# Fitting a minibinder to a DNA repair methyltransferase

The starting design is a helical minibinder of 78 residues, modelled against methylated-DNA--[protein]-cysteine S-methyltransferase from an unclassified Candidatus Omnitrophota organism. The target sequence may represent one domain of that protein.

Starting binder: MKKEFKELAKSLSPKNLVYFLFRIAFEYGDKGINIVKKYLKPKYQKLLEKIKKNGPKYFENPKAFKELEKEIDKLLKQ

Target: MTEFEKKVLREVIKIPLGQTRTYKEIAQGIGKPSSFRAVAKVLKNNPYPFFIPCHRVIYSHEKGLGGYSLGRDLKKKLLDLEKKIREELEK

A model of the two together, with the target as the first chain:
Amino acid sequence: MTEFEKKVLREVIKIPLGQTRTYKEIAQGIGKPSSFRAVAKVLKNNPYPFFIPCHRVIYSHEKGLGGYSLGRDLKKKLLDLEKKIREELEK
Amino acid sequence: MKKEFKELAKSLSPKNLVYFLFRIAFEYGDKGINIVKKYLKPKYQKLLEKIKKNGPKYFENPKAFKELEKEIDKLLKQ
């Protein structure tokens, strides 16, 4: 695993339950703000789903990713459930 | 929340569901364990406590993370 890949995963680990970050924000956080496409490639190959919560990383457009895939439906379900869990935990 | 967990369980592999739930225990400790234990068999309880105590260690040490994965695989086979 390259040093760049390690830095990306370390930033993503920090994202709390029920929150999100953009790929650009992850790239900025590791000091390489123009590398957001490379960040996306690293997270596509994430070997530890959920422990490294790559589903919490989204594009900067609101809903504006263009067409949806079946993977985005699961991602939305995960993020929606995480918000409910966070609300319960923070009562 | 029970309905949402059931629907999520249909979409995830058993191993990925365990990872999802363990992440919550890592982030929220006892509060997280109290929520997730409703959806995990009791055999996972010891490992949940281990994650609570040692969460950051698993992300900093690839060997420790591989060992955690092996423990989960063993429990899934039981």
């Amino acid at each position: 695993m390259t040093e760049f890949e390690k830095k990306v995963l370390r930033e993503v680990i920090k994202i709390p339950l029920g929150q999100t970050r953009t790929y650009k924000e992850i790239a900025q956080g590791i000091g390489k703000p123009s590398s957001f496409r490379a960040v996306a490639k690293v997270l596509k190959n994430n070997p530890y789903p959920f422990f490294i919560p790559c589903h919490r990383v989204i594009y900067s457009h609101e809903k504006g990713l263009g067409g949806y895939s079946l993977g985005r439906d699961l991602k939305k379900k995960l993020l929606d459930l995480e918000k409910k869990i966070r609300e319960e935990l923070e009562k | 929340m029970k309905k949402e967990f059931k629907e999520l369980a249909k979409s995830l592999s058993p191993k990925n569901l365990v990872y999802f739930l363990f992440r919550i225990a890592f982030e929220y400790g006892d509060k997280g364990i109290n929520i997730v234990k409703k959806y995990l068999k009791p055999k996972y309880q010891k490992l949940l406590e281990k994650i609570k105590k040692n969460g950051p260690k698993y992300f900093e040490n690839p060997k420790a993370f591989k060992e955690l994965e092996k423990e989960i695989d063993k429990l899934l086979k039981q």

The binder's second helix runs through the middle of the interface. Its F20 sits among target F50, L78, L81, E82 and I85, while R23 and E27 form hydrogen bonds to the backbone of target loops. The first helix lies along target L78, L81 and I85, and the third meets target L89. The fourth and fifth bring F59, F65 and L68 around target F51.

The structures and outcomes here are all predictions, with no experimental measurements behind them. Each candidate is compared with the parent sequence, meaning the best design up to that point. Target residues are labelled as such, and all others belong to the binder.

## The flanks of the interface

What does F59R/E60K, placing two positive charges on the fourth helix, do?

Result: The pair is predicted to weaken binding. F59 rests against target I13 and F51, and E60 forms a salt bridge with target R10, but neither replacement holds a stable contact. Lost hydrophobic packing and the charge reversal near an arginine are both plausible causes.

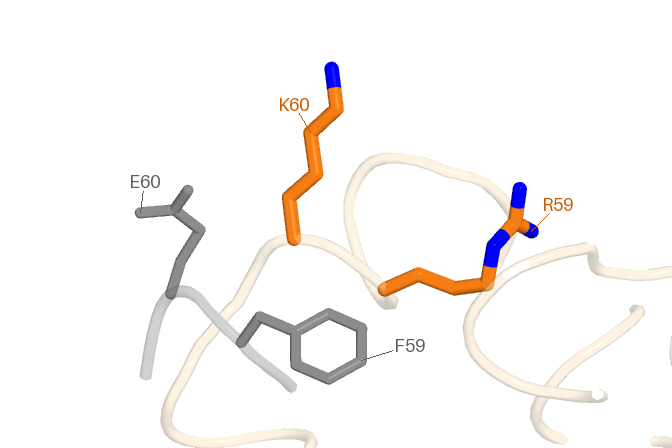
F59R/E60K is shown with the old binder laid onto the new pose, old side chains gray and new ones orange; target residues, blue in other close-ups, are too distant to be drawn. Each close-up shows one of several predicted models, with close polar atoms joined by dashes; some don't hold up in repeat predictions, and the text doesn't count them.

How does I35L, an exchange of isomers on the third helix, fare?

Result: It comes out ahead in the prediction and becomes the parent sequence. I35 touches target E88 and L89, whereas L35 touches only the latter. Nearby, I24 gains target L17 and Y28 settles against target E90. Moving the side chain's branch point may let these neighbours fit better.

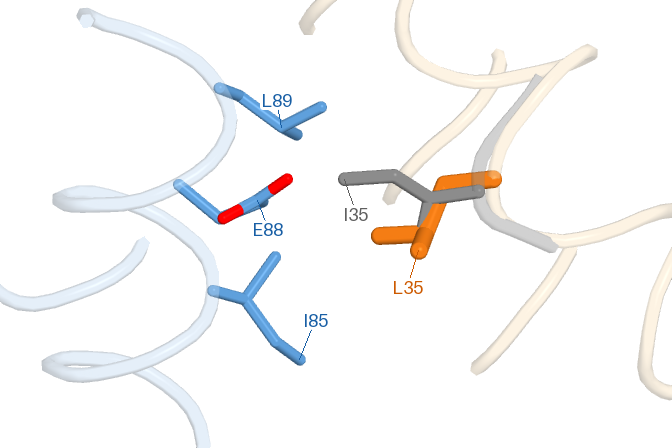
I35L appears with target I85, E88 and L89.

What happens when F59I replaces a ring with a branched aliphatic group?

Result: The prediction is essentially unchanged, and the mutation is not adopted. I59 keeps target I13 and trades target F51 for target R10 and I52. Elsewhere, F26 gains target F51 as F22 loses it, among other shifts. The gains and losses appear to balance.

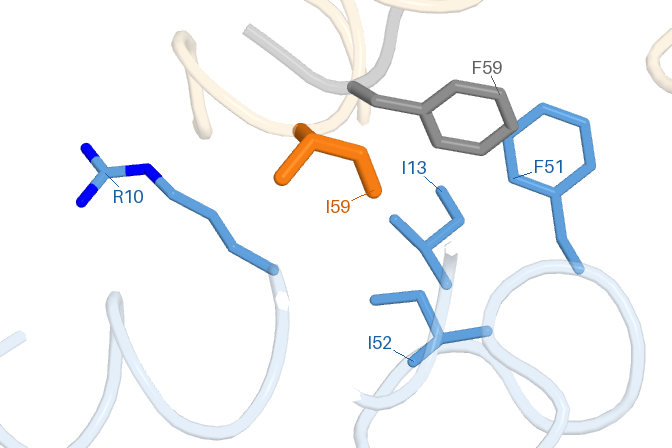
F59I appears with target R10, I13, F51 and I52.

## The central helix and its surroundings

How does F20H/F59L, replacing two phenylalanines, compare?

Result: This candidate is far inferior by the score. H20 retains target F50 and L78 and forms a hydrogen bond to target E82, but loses the phenylalanine's contacts with target L81 and I85. L59 holds only target I13. A smaller, polar ring probably suits the hydrophobic centre poorly, although F59L may share the cost.

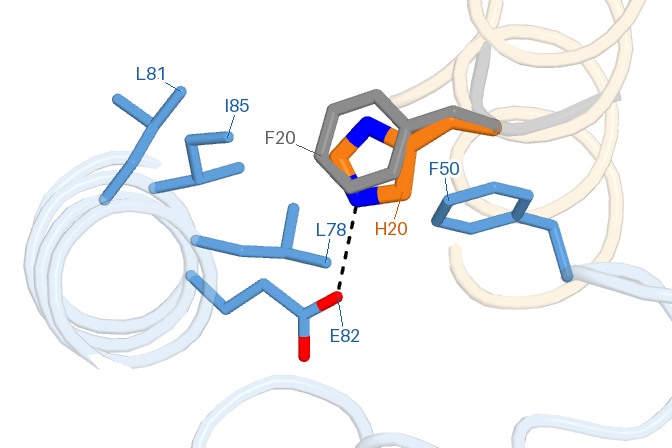
F20H is shown among target F50, L78, L81, E82 and I85.

What follows from L35Y/F65E, which adds a ring on one flank and removes one on the other?

Result: The binder is less likely to bind, by the model. Y35 extends its reach from target L89 to target I85 and E88, and K38 gains a salt bridge with target E88. However, E65 keeps only target Y48, losing target F51. Putting a carboxylate beside that aromatic loop may outweigh the new contacts, but the mutations are not tested separately.

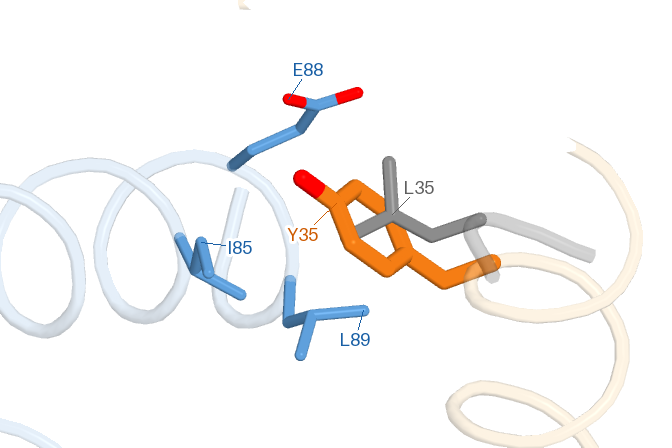
L35Y appears with target I85, E88 and L89.

What is the effect of I24L on the central helix?

Result: It comes out behind in the prediction. Both side chains touch target L17 and I85, so the contacts do not explain the difference.

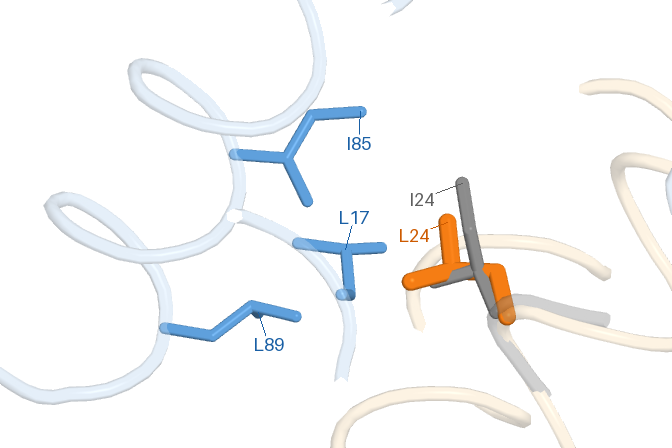
I24L is shown beside target L17, I85 and L89.

How does the interface respond to R23L, which removes a positive charge near target R56?

Result: The mutation is predicted to weaken binding. R23 donates hydrogen bonds to the backbone of target I13, I15 and F51, and lies against target F50, F51 and P53. Leucine retains only target F50. Arginine's ability to reach several backbone carbonyls seems worth more than relief from a nearby like charge.

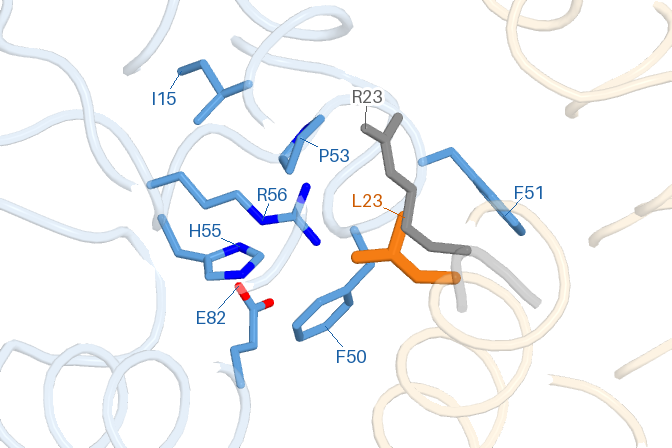
R23L appears with target I15, F50, F51, P53, H55, R56 and E82.

## The first helix and the target's aromatic loop

Where does E4K/F65Y stand against the parent sequence?

Result: It is inferior by the score. The salt bridge from E4 to target K84 gives way to two neighbouring positive charges, and F5 loses target L81 and I85. Y65 preserves contact with target Y48 and F51 and adds target I52. The charge reversal is the likelier cost, though the pairing leaves that unproven.

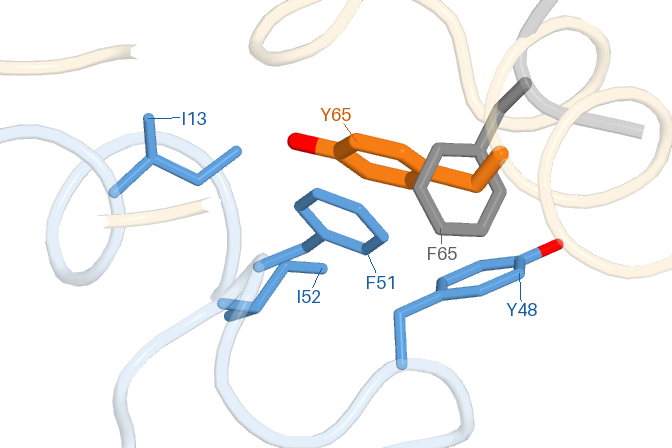
F65Y appears with target I13, Y48, F51 and I52.

What does F5L/Y19K, removing a ring from each of the first two helices, do?

Result: This candidate is more likely to bind, by the model, and both mutations join I35L in the parent sequence. L5 keeps target L81 but releases target I85. Y19 lies against target F50 and F51, while K19 keeps the latter and donates a hydrogen bond to the backbone of target P49. F65 also gains target I52, and E69 gains target Y48. A better fit around this loop may contribute, but neither mutation can be credited alone.

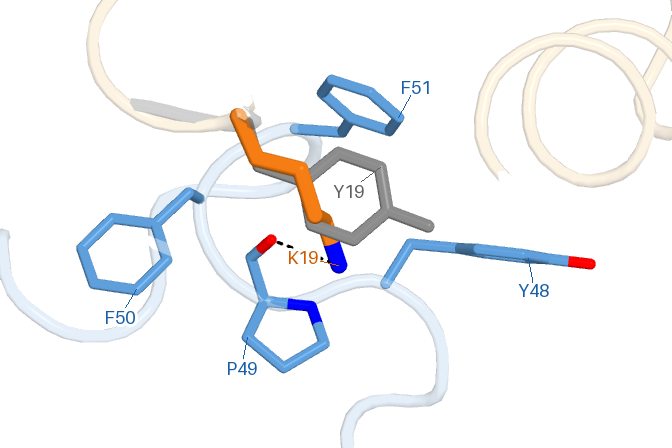
Y19K is shown beside target Y48, P49, F50 and F51.

How does L8F/L68N, making one leucine aromatic and another polar, fare?

Result: It falls far behind in the prediction. F8 adds target L74 to its contacts with target L78 and L81, and N68 still touches target F51. R23 stops packing against target F51, but the contacts hardly explain so large a drop. Crowding at position 8 or burial of a polar amide at 68 could be responsible.

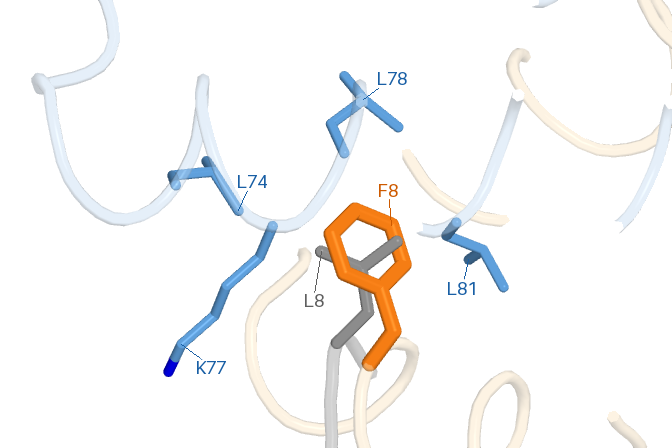
L8F appears with target L74, K77, L78 and L81.

What happens with K19L/F59I, which puts aliphatic groups at both positions?

Result: The pair is predicted to strengthen binding and is carried into the parent sequence. L19 gives up lysine's hydrogen bond and its contact with target F51 to rest on target P49 and F50. F59 touches only target I13 at this stage, whereas I59 meets target K6, L9, R10 and I52 and makes a backbone hydrogen bond to target Y48. F26 also gains target I13. Since F59I alone is neutral in an earlier background, the benefit may come from K19L or from how isoleucine fits its changed surroundings.

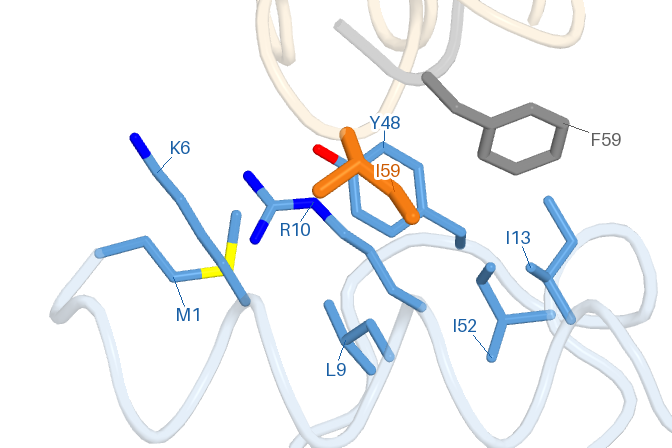
F59I is shown with the old binder laid onto the new pose, beside target M1, K6, L9, R10, I13, Y48 and I52.

## The rim and the loop contacts

What comes of K31I/G55V, which introduces two beta-branched residues?

Result: The candidate is much less likely to bind, by the model. K31 lies against target L89 and forms a hydrogen bond to its backbone, while I31 only grazes it. G55 brushes target F51, but V55 finds no lasting partner. The hydrogen bond from I59 to target Y48 and the salt bridge from E60 to target K6 also disappear. Valine may disturb the fourth helix while isoleucine removes a polar anchor.

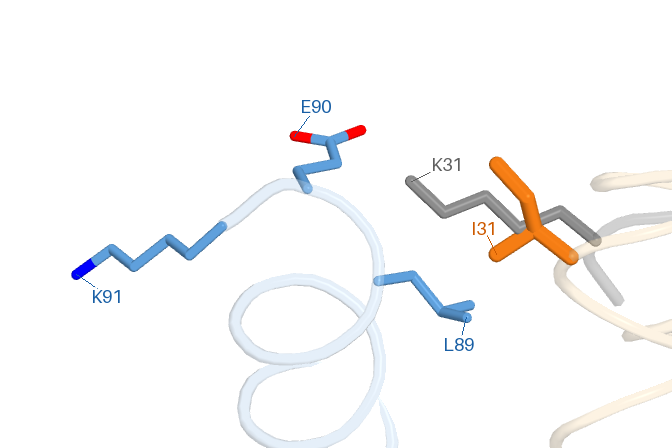
K31I appears with target L89, E90 and K91.

How does R23L/I59K, moving a positive charge from the centre to the flank, compare?

Result: It is far inferior by the score. L23 touches target F50 and F51 but cannot replace arginine's hydrogen bonds. K59 reaches only target I13, abandoning all of isoleucine's partners. R23L is already unfavourable alone in an earlier parent sequence, and lysine near target K6 and R10 plausibly adds to the penalty.

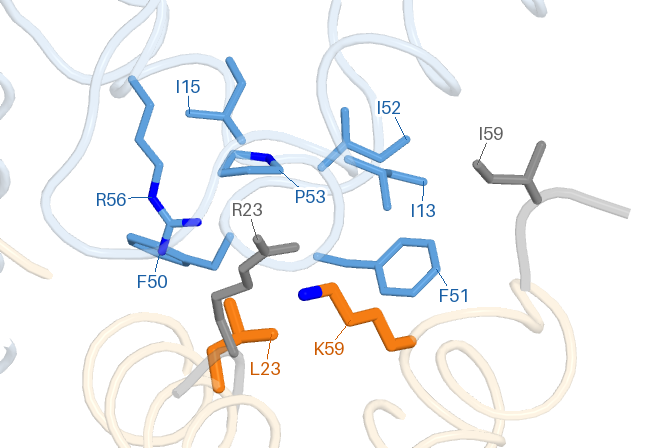
R23L/I59K appears with target I13, I15, F50, F51, I52, P53 and R56.

What does shortening a side chain through L19V do?

Result: The mutation is predicted to weaken binding. Valine keeps target F50 but exchanges target P49 for target F51. Meanwhile, R23 loses target F50, and both the packing of Y58 and the hydrogen bond of I59 with target Y48 vanish. Leucine's longer reach may help seat the binder along this loop.

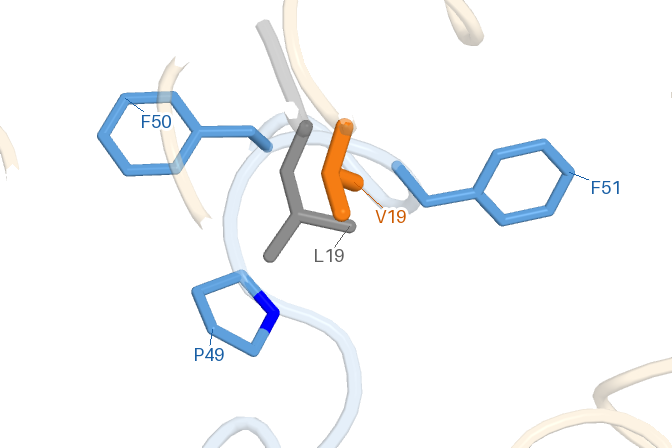
L19V is shown beside target P49, F50 and F51.

How does E4W/E27Q, removing two negative charges, fare?

Result: It comes out far behind in the prediction. W4 touches target I85 in place of target L81 and cannot form the salt bridge to target K84. Q27 preserves contact with target P16 and L17, including the hydrogen bond to the backbone, but loses the salt bridge to target R56. Lost charge pairing is a likely cause, though tryptophan's bulk may also matter.

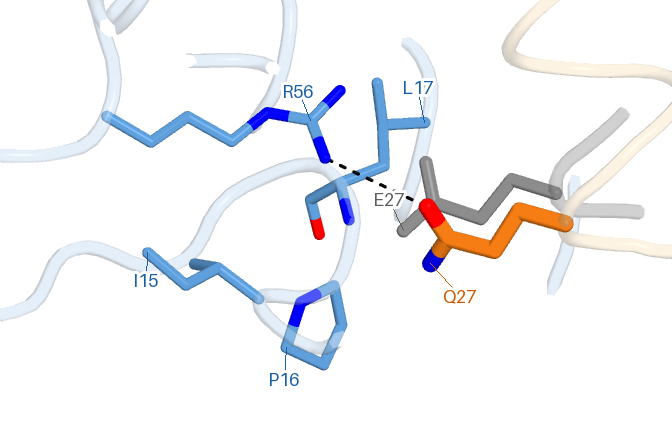
E27Q appears with target I15, P16, L17 and R56.

## The amino terminus and the outer rings

What is the effect of M1F at the binder's tip?

Result: Binding is predicted to weaken sharply. M1 touches target I85, and F1 keeps that contact while adding target L81. Nothing in these contacts accounts for the loss, which shows that touching more of the target need not improve a design.

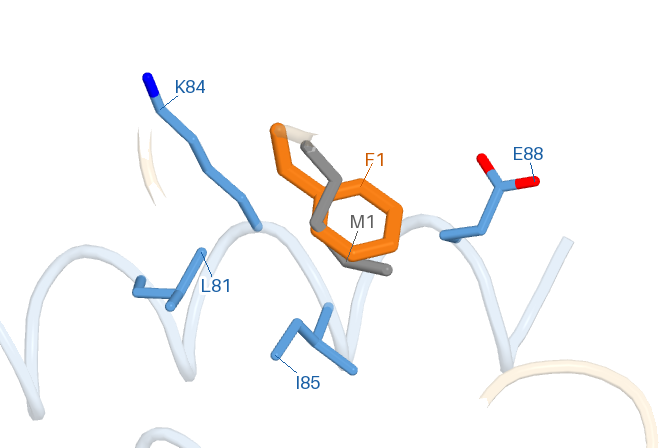
M1F appears with target L81, K84, I85 and E88.

Where does F65L, on the fifth helix, leave the design?

Result: It is inferior by the score. L65 keeps target Y48 and F51 but trades target P49 for target I52, and L19 loses target P49 and F50. A flat, nonpolar ring may fit this loop best, consistent with the setbacks of the paired candidates carrying glutamate or tyrosine here.

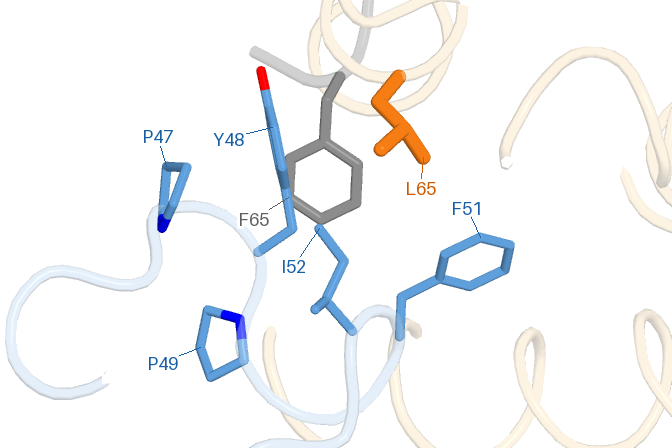
F65L is shown among target P47, Y48, P49, F51 and I52.

What happens when F26L/Y28H shrinks two side chains on the central helix?

Result: The binder is far less likely to bind, by the model. F26 covers target I13 and F51, whereas L26 has no persistent contact. H28 retains target L17 and L89 but loses tyrosine's packing and hydrogen bond with target E90. R23 also loses its bond to the backbone of target I15. Both replacements may be too short, though their shares cannot be separated.

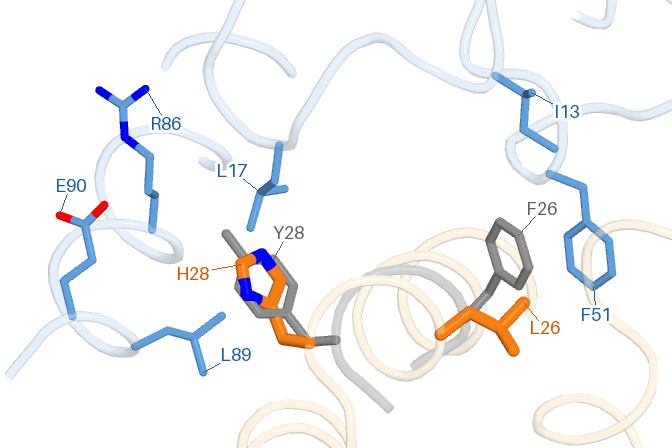
F26L/Y28H appears with target I13, L17, F51, R86, L89 and E90.

## The whole interface

The best design carries F5L/Y19L/I35L/F59I, with position 19 reaching leucine by way of lysine. It comes out far ahead of the starting design in the prediction, and its interface is modelled with confidence.

Final binder: MKKELKELAKSLSPKNLVLFLFRIAFEYGDKGINLVKKYLKPKYQKLLEKIKKNGPKYIENPKAFKELEKEIDKLLKQ

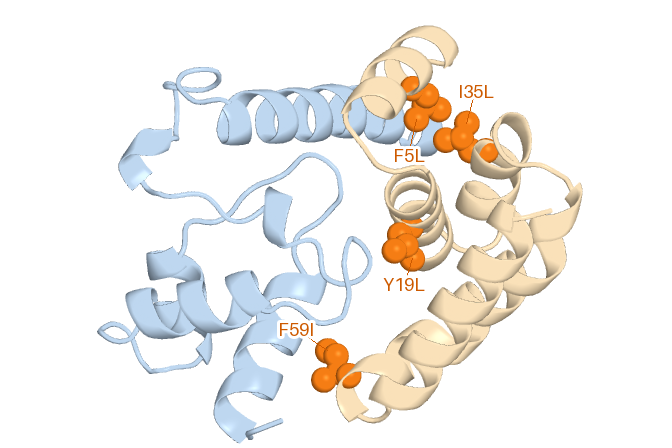
The final complex shows the target in pale blue and the binder in pale orange, with side chains that differ from the start as orange spheres.

For this target, the predictions favour a hydrophobic centre held by specific polar contacts. F20 spans target F50 and the helix bearing target L81 and I85, while R23 supplies hydrogen bonds to the target's loop backbones. Large rings are favoured at 26, 28 and 65, leucine at 19 and 35, and isoleucine at 24. Leucine at 5 and isoleucine at 59 are favoured as parts of paired changes. Around the rim, acidic residues at 4, 27 and 60 complement the target's lysines and arginines, and K31 reaches the backbone of target L89.

The clearest things to avoid, from single mutations, are leucine at 23, 24 or 65, valine at 19 and phenylalanine at 1. With less certainty about each position, the paired candidates also argue against histidine at 20, positive charge at 59, loss of the rim's salt bridges, extra bulk at 8 or 55, and a polar side chain at 68.